# Fitting an antibody to a greasy patch ringed with lysines

How does an antibody cover a hydrophobic patch while satisfying the polar groups around it? The condensin-2 complex subunit H2 C-terminal domain-containing protein from Araneoidea spiders posed that problem. Its strands displayed methionine, isoleucine, valine and leucine, bordered by lysines and asparagines. Every structure and binding effect described here was computed, and none was measured in an experiment.

The target sequence: MPGLLKNSEREPFEVHVYGNRIIKYFTDNNKNMISFAEFCEGKEHWETCRYFFACLHLAASDKVGISTIKKADGTDVLLLTLLSKD

The starting antibody Fv, numbered sequentially along each chain: VH: QVQLVQSGAEVKKPGSSVKVSCKASGYTFTDYGIHWVRQAPGQGLEWIGVIYPEEDATAYNQKFKGRATITADKSTSTAYMELSSLRSEDTAVYYCARPGSPSYYDGGNFDVWGQGTLVTVSS VL: QIQLTQSPSSLSASVGDRVTITCSASSSVINIYWYQQKPGKAPKAWIYKTSNLESGVPSRFSGSGSGTDYTLTISSLQPEDFATYYCQQALIHPFTFGGGTKVEIK

The predicted pose of the binder on its target:
Amino acid sequence: MPGLLKNSEREPFEVHVYGNRIIKYFTDNNKNMISFAEFCEGKEHWETCRYFFACLHLAASDKVGISTIKKADGTDVLLLTLLSKD
Amino acid sequence: QVQLVQSGAEVKKPGSSVKVSCKASGYTFTDYGIHWVRQAPGQGLEWIGVIYPEEDATAYNQKFKGRATITADKSTSTAYMELSSLRSEDTAVYYCARPGSPSYYDGGNFDVWGQGTLVTVSS
Amino acid sequence: QIQLTQSPSSLSASVGDRVTITCSASSSVINIYWYQQKPGKAPKAWIYKTSNLESGVPSRFSGSGSGTDYTLTISSLQPEDFATYYCQQALIHPFTFGGGTKVEIK
Repeated sequence: MPGLLKNSEREPFEVHVYGNRIIKYFTDNNKNMISFAEFCEGKEHWETCRYFFACLHLAASDKVGISTIKKADGTDVLLLTLLSKD
Repeated sequence: QVQLVQSGAEVKKPGSSVKVSCKASGYTFTDYGIHWVRQAPGQGLEWIGVIYPEEDATAYNQKFKGRATITADKSTSTAYMELSSLRSEDTAVYYCARPGSPSYYDGGNFDVWGQGTLVTVSS
Repeated sequence: QIQLTQSPSSLSASVGDRVTITCSASSSVINIYWYQQKPGKAPKAWIYKTSNLESGVPSRFSGSGSGTDYTLTISSLQPEDFATYYCQQALIHPFTFGGGTKVEIK
């Protein structure tokens, strides 16, 4: 029974706000490398899409590194690495 | 007591394979990555790769990609590293190591090391 | 991948000397990790996150640095400090180590 919000009921998308939440997650949890799936656990699909875009934005500004590692079944784990707290 | 206990020394011929085991105890095996590091006689430390047992996910130093295979058995809390197509340059002590808290994916500060496994490759 | 260059590769020093070991990264890292290794033994975690001493590490050891340049300093060398010291980055795979600095008795 997911709480699906209409677009008009969702917070406005501000890429820098979403990016700062990702950075804050690293620092609040004293972590330097996380999976994207870990960060997005419990989030709605529309939130996950926004956070993925924010990760790309952070990577373009050299604040986060994005890499993948391979599971035995051939699928990927998307890893985020904190490169700058600013 | 957190421990990593490795299998015993091996002598191998060129072109063969070796599989080193690393049994973990004293902690929740799936909460940490297991890294493999080797050291040739008189040389420095070289990272081979890592397994993250919860997802069964691996990453390898490209130098060893295609020859190194890292696996884990959650039921026995044991990691394995297999190196194929052995050459004399692969003679080294092979270590497994676990990073310290707090993050599963962080690889800094290897707090716990296995005792090392000498693999000698000679004709 | 990030290369770590340690300097010097070896040094000879006397008990009581101040010793400084450097670790230079090929690109910016956030933190450096240091290990002490004695012959025939596995490496021991020594300094984590650049400047934090592991439990049981004497206060004569210190670590510092930022960006690409990091140091390990022993303020007054003791007989038990003769070992090889390695720096490590854990920012991105593959994780890499410096070539080591062997500290020998003069």

This design was the first reference. Each mutant was built on the current reference and compared with it.

## The third loops and the central strands

With heavy-chain S to Y at position 103, binding was predicted to be far poorer. The serine had rested against target K31, whereas the mutant could not be placed reliably. A bulky ring may not have fitted beside that target loop.

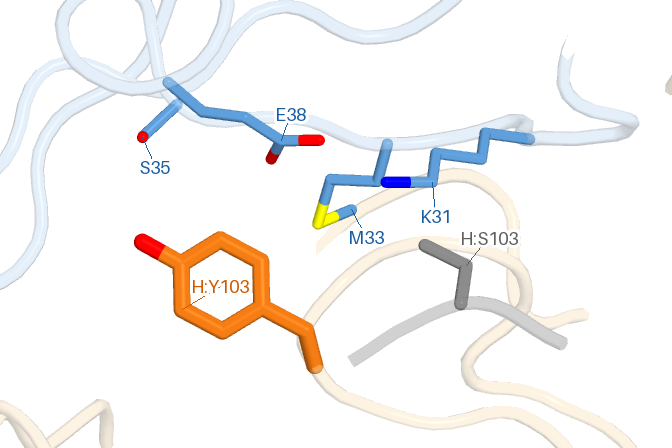
Heavy-chain S to Y at position 103, overlaid on the reference pose, with the old side chain gray, the new orange, and target K31, M33, S35 and E38 blue. Dashes in these pictures mark polar contacts in a single prediction; the discussion ignores those that don't recur across predictions.

Per the model, light-chain H to A at position 93 probably lowered affinity sharply. The histidine had only grazed target M33, I69 and L79, yet without it no dependable complex emerged. Such faint contacts did not explain the loss.

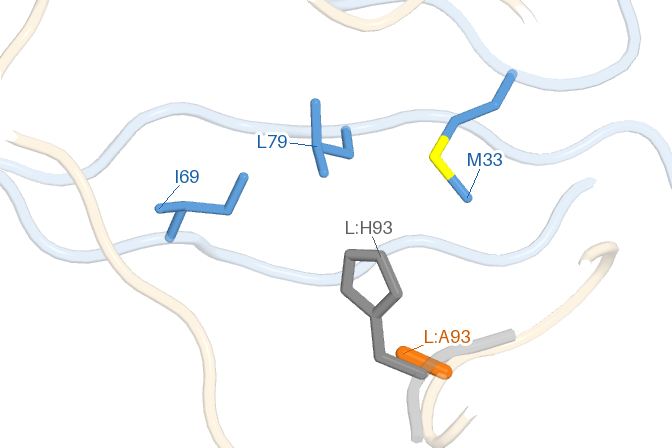
Light-chain H to A at position 93, near target M33, I69 and L79.

Heavy-chain Y to L at position 52 plus light-chain L to V at position 91 was computed to be strongly affinity-reducing. The tyrosine had covered target I69, and the original leucine T81 and L83. The mutant's placement was uncertain, perhaps because the smaller side chains left gaps.

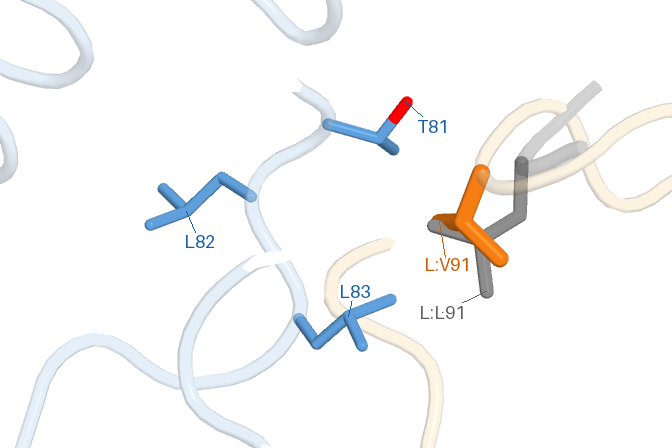
Light-chain L to V at position 91, near target T81, L82 and L83.

## The polar rim

Light-chain N to D at position 31 strengthened predicted binding. The asparagine had lacked a steady partner, but aspartate hydrogen-bonded to target N32 and formed a salt bridge with K85. Adding negative charge without bulk apparently suited this lysine-bearing loop, and the mutant became the reference.

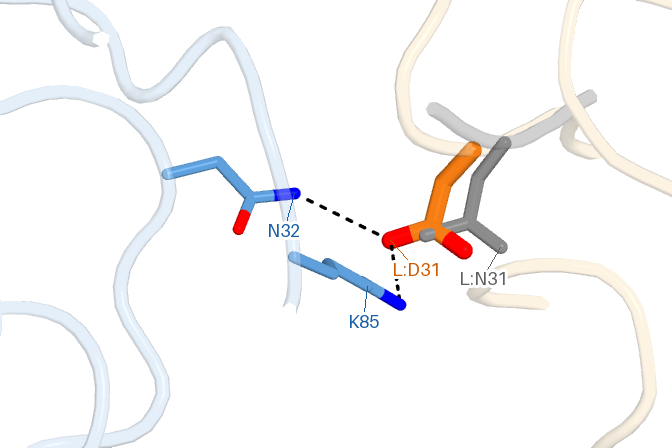
Light-chain N to D at position 31, near target N32 and K85.

Checked in silico, heavy-chain S to K at position 103 and D to S at position 106, with light-chain L to P at position 91, looked like a major downgrade. Both heavy-chain positions lost hydrogen bonds to the target backbone around N32 and M33, while proline traded target L83 for those two residues. Heavy-chain Y104 also displaced Y105 from target M33, S35 and L79, suggesting a rearranged loop.

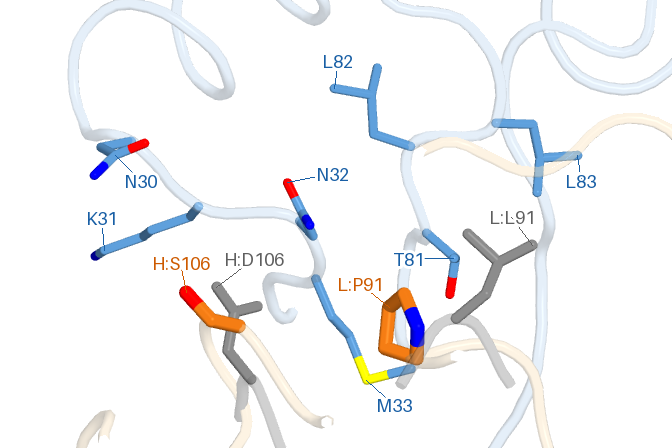
Light-chain L to P at position 91 and heavy-chain D to S at position 106, near target N32, M33, T81 and L83.

After heavy-chain A to D at position 57, the modelled interface was plausibly much less stable. Alanine had nestled against target I69 and K71, and the mutant found no convincing fit. Despite the nearby lysine, burying a carboxylate beside isoleucine was probably costly.

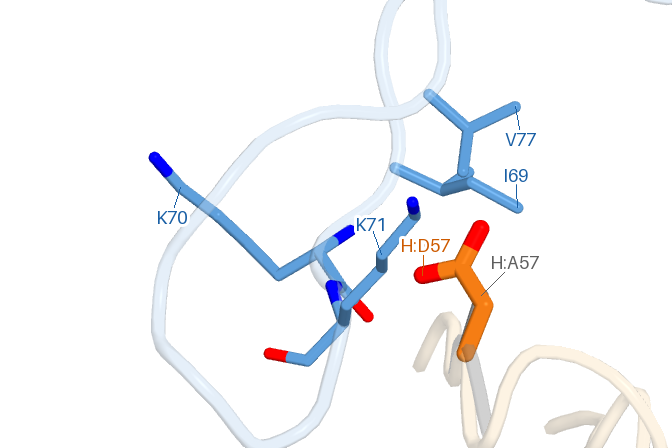
Heavy-chain A to D at position 57, overlaid on the reference pose, near target I69 and K71.

With light-chain D to H at position 31, K to N at position 49 and H to W at position 93, binding was expected to be much poorer. Histidine at 31 hydrogen-bonded to target K85, but the salt bridge vanished, as did position 49's hydrogen bonds to target N30. Tryptophan's closer contact with target M33, I69 and L79 apparently could not compensate.

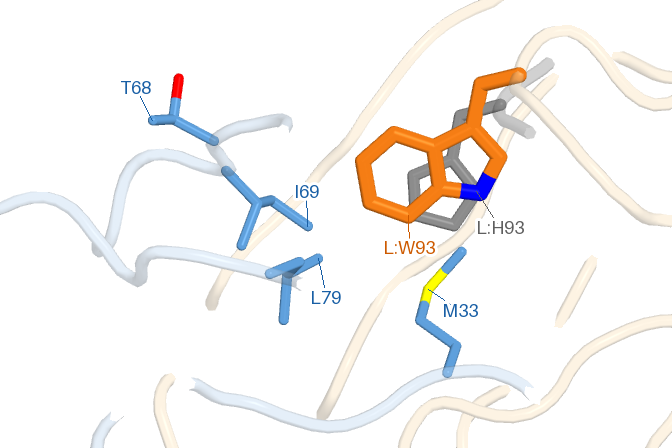
Light-chain H to W at position 93, near target M33, I69 and L79.

## The hydrophobic face and its edges

Per the model, heavy-chain D to G at position 56 and S to Y at position 103, with light-chain L to Y at position 91, probably cut affinity steeply. Light-chain Y91 gained hydrogen bonds to target N32 and T81. However, glycine lost the backbone pairing with target A72, and heavy-chain Y103 had no steady partner.

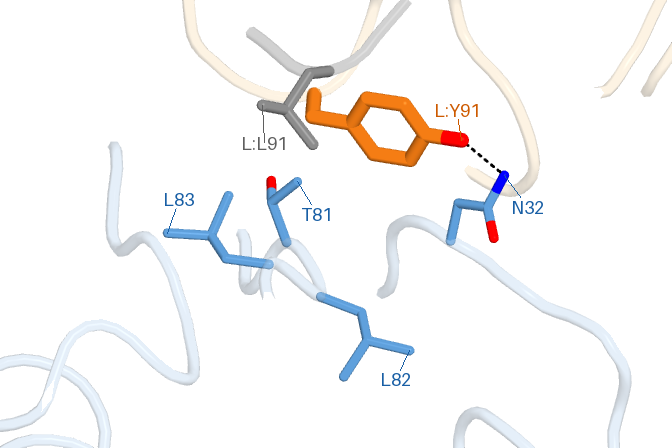
Light-chain L to Y at position 91, near target N32, T81 and L83.

Heavy-chain S to Y at position 103 with light-chain I to T at position 30 was predicted to be severely affinity-reducing. Isoleucine had spanned target L82 through K85, while threonine reached only L83. The serine's hydrogen bond to target M33 disappeared and, as in the previous mutant, heavy-chain Y104 moved onto the strands as Y105 retreated.

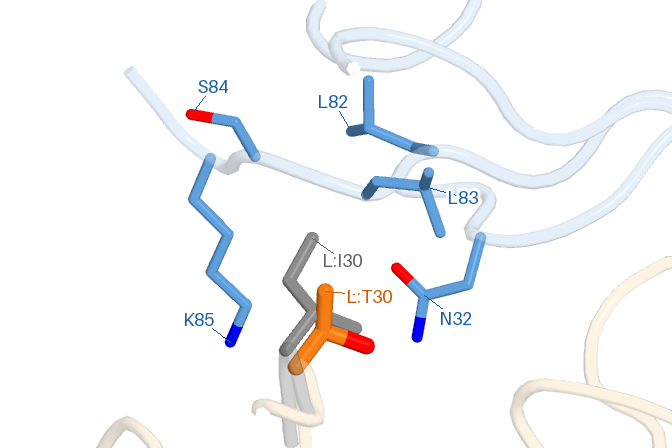
Light-chain I to T at position 30, near target L82 through K85.

Heavy-chain T to F at position 58 and Y to W at position 105 together strengthened computed binding. Phenylalanine kept the backbone hydrogen bond to target K70 and added packing against K70, K71 and A72. Tryptophan retained target M33, I34, S35 and L79 while reaching I69 and V77. The larger rings plausibly buried more nonpolar surface, and both entered the reference.

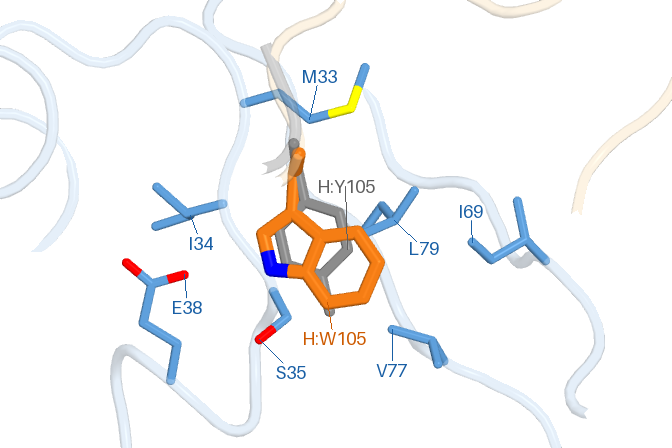
Heavy-chain Y to W at position 105, near target M33, I69, V77 and L79.

In silico, heavy-chain W to Q at position 105 with light-chain L to H at position 91 looked like a downgrade. Histidine preserved the contacts with target T81 and L83, but glutamine left the hydrophobic face for target K31. A polar amide seemed a poor substitute for the broad indole ring.

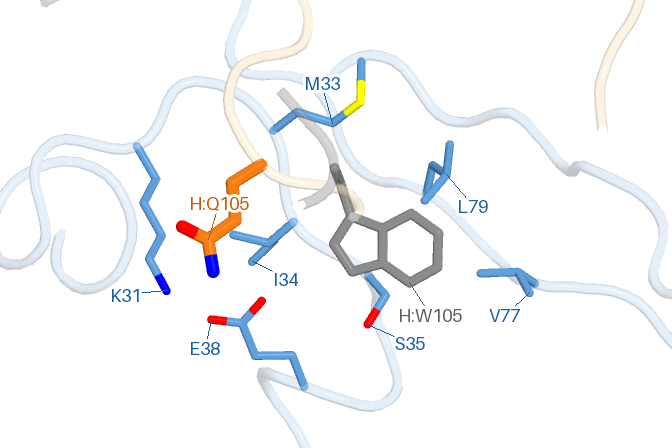
Heavy-chain W to Q at position 105, near target K31, M33 and L79.

After heavy-chain F to A at position 58 and W to Y at position 105, the modelled interface was plausibly less stable. Alanine kept only the backbone bond to target K70, and tyrosine fell short of I69 and V77. This supported the larger pair without separating their contributions.

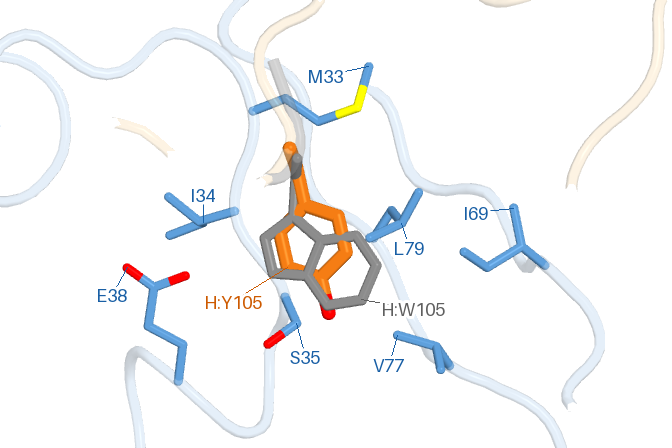
Heavy-chain W to Y at position 105, near target M33, I69 and V77.

## The target's tail and the flanking contacts

With heavy-chain P to S at position 102, plus light-chain I to L at position 30 and L to E at position 91, predicted binding was poorer. Serine merely brushed target N30 and K31, and glutamate kept T81 and L83. Light-chain position 30 lost target S84, and neighbouring D31 lost its salt bridge, possibly loosening this edge.

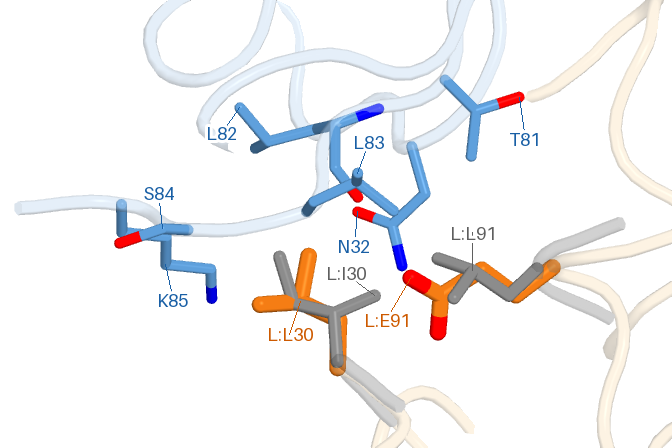
Light-chain I to L at position 30 and L to E at position 91, near target T81 through K85.

Per the model, light-chain F to L at position 95 probably left affinity about the same. Contact with target M33 disappeared, suggesting it was dispensable, perhaps because heavy-chain W105 also covered that methionine. The reference kept phenylalanine.

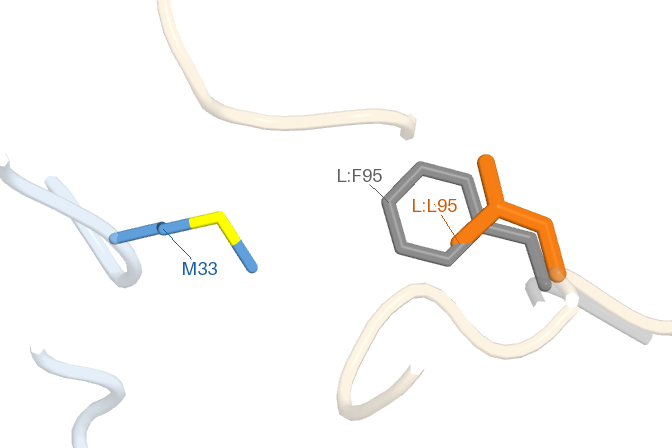
Light-chain F to L at position 95, near target M33.

Heavy-chain F to Q at position 58 with D to I at position 106 was computed to be strongly affinity-reducing. No trustworthy arrangement emerged. The ring against target K70 through A72 was gone, and isoleucine's side chain could not reproduce aspartate's hydrogen bonds to the target backbone. Either loss may have mattered.

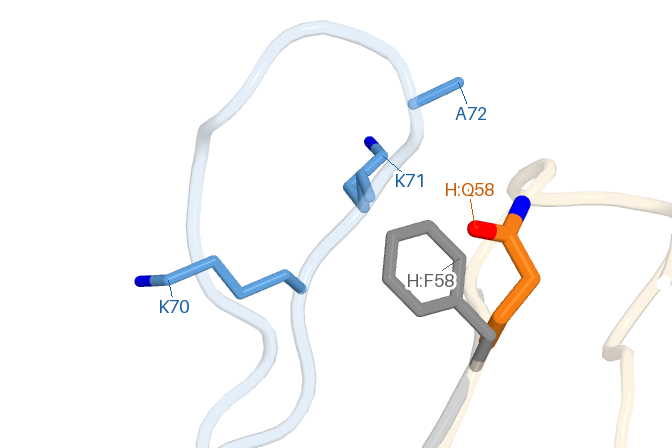
Heavy-chain F to Q at position 58, near target K70, K71 and A72.

Heavy-chain Y to K at position 104, with light-chain I to L at position 30 and L to E at position 91, strengthened predicted binding, and all three joined the reference. Contacts offered little explanation: position 104 had no steady partner before or after, and both light-chain positions touched less, although heavy-chain P102 gained target K31. The same light-chain pair had fared worse alongside heavy-chain S102, so the heavy-chain loop seemed decisive. Removing heavy-chain Y104 may have stopped it competing with W105 for the strands.

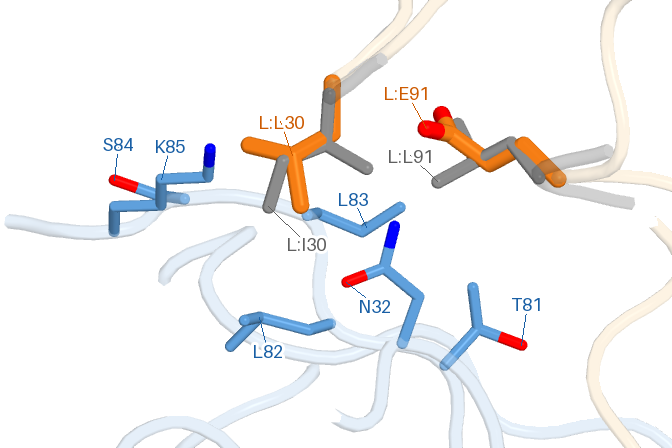
Light-chain I to L at position 30 and L to E at position 91, near target N32 and T81 through K85.

Checked computationally, heavy-chain P to E at position 102 and S to Q at position 103, with light-chain K to E at position 49, looked like a large downgrade. Neither glutamate found a steady partner, so proline's contact with target K31 and lysine's hydrogen bonds to N30 were lost. Glutamine bonded to the target backbone at N30 instead of M33, perhaps shifting the loop.

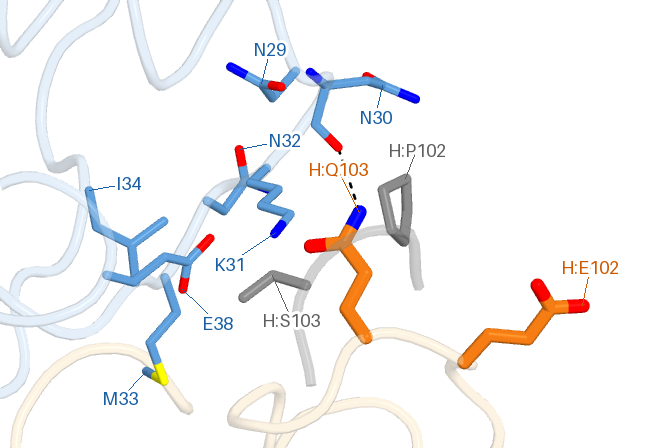
Heavy-chain P to E at position 102 and S to Q at position 103, near target N30, K31 and M33.

## The whole interface

The best design carried heavy-chain F58, K104 and W105 with light-chain L30, D31 and E91, and was predicted to bind far better than the start.

Its sequence: VH: QVQLVQSGAEVKKPGSSVKVSCKASGYTFTDYGIHWVRQAPGQGLEWIGVIYPEEDAFAYNQKFKGRATITADKSTSTAYMELSSLRSEDTAVYYCARPGSPSKWDGGNFDVWGQGTLVTVSS VL: QIQLTQSPSSLSASVGDRVTITCSASSSVLDIYWYQQKPGKAPKAWIYKTSNLESGVPSRFSGSGSGTDYTLTISSLQPEDFATYYCQQAEIHPFTFGGGTKVEIK

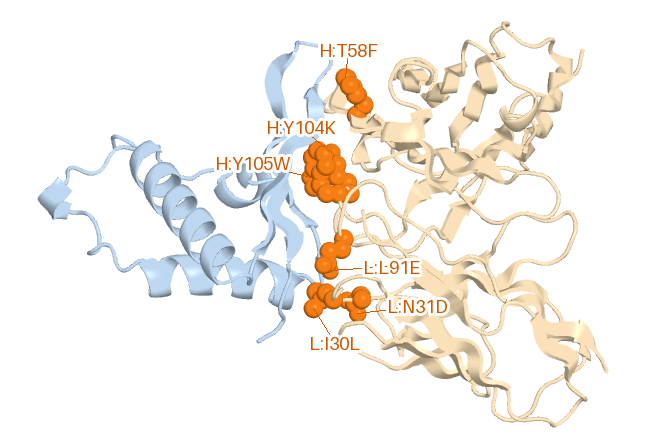
The final complex, with the target pale blue, the antibody pale orange and the replaced side chains as orange spheres.

The predictions favored large aromatics at heavy-chain positions 105 and 58, with tryptophan across target M33, I69, V77 and L79 and phenylalanine along K70 through A72, where heavy-chain positions 56 and 58 paired with the backbone. At the rim, they favored specific polar partners: heavy-chain S103 and D106 for the target backbone around M33, light-chain K49 for target N30, and light-chain D31 for target N32, though its salt bridge was absent from the final model.

They argued against tyrosine at heavy-chain 103, aspartate at heavy-chain 57 and alanine at light-chain 93, and against combinations that stripped the rim's hydrogen bonds. A nearby target lysine was not enough to justify an acid. Overall, the model preferred broad rings on the hydrophobic strands, small residues at heavy-chain 57 and 103, and well-placed hydrogen bonds around the border.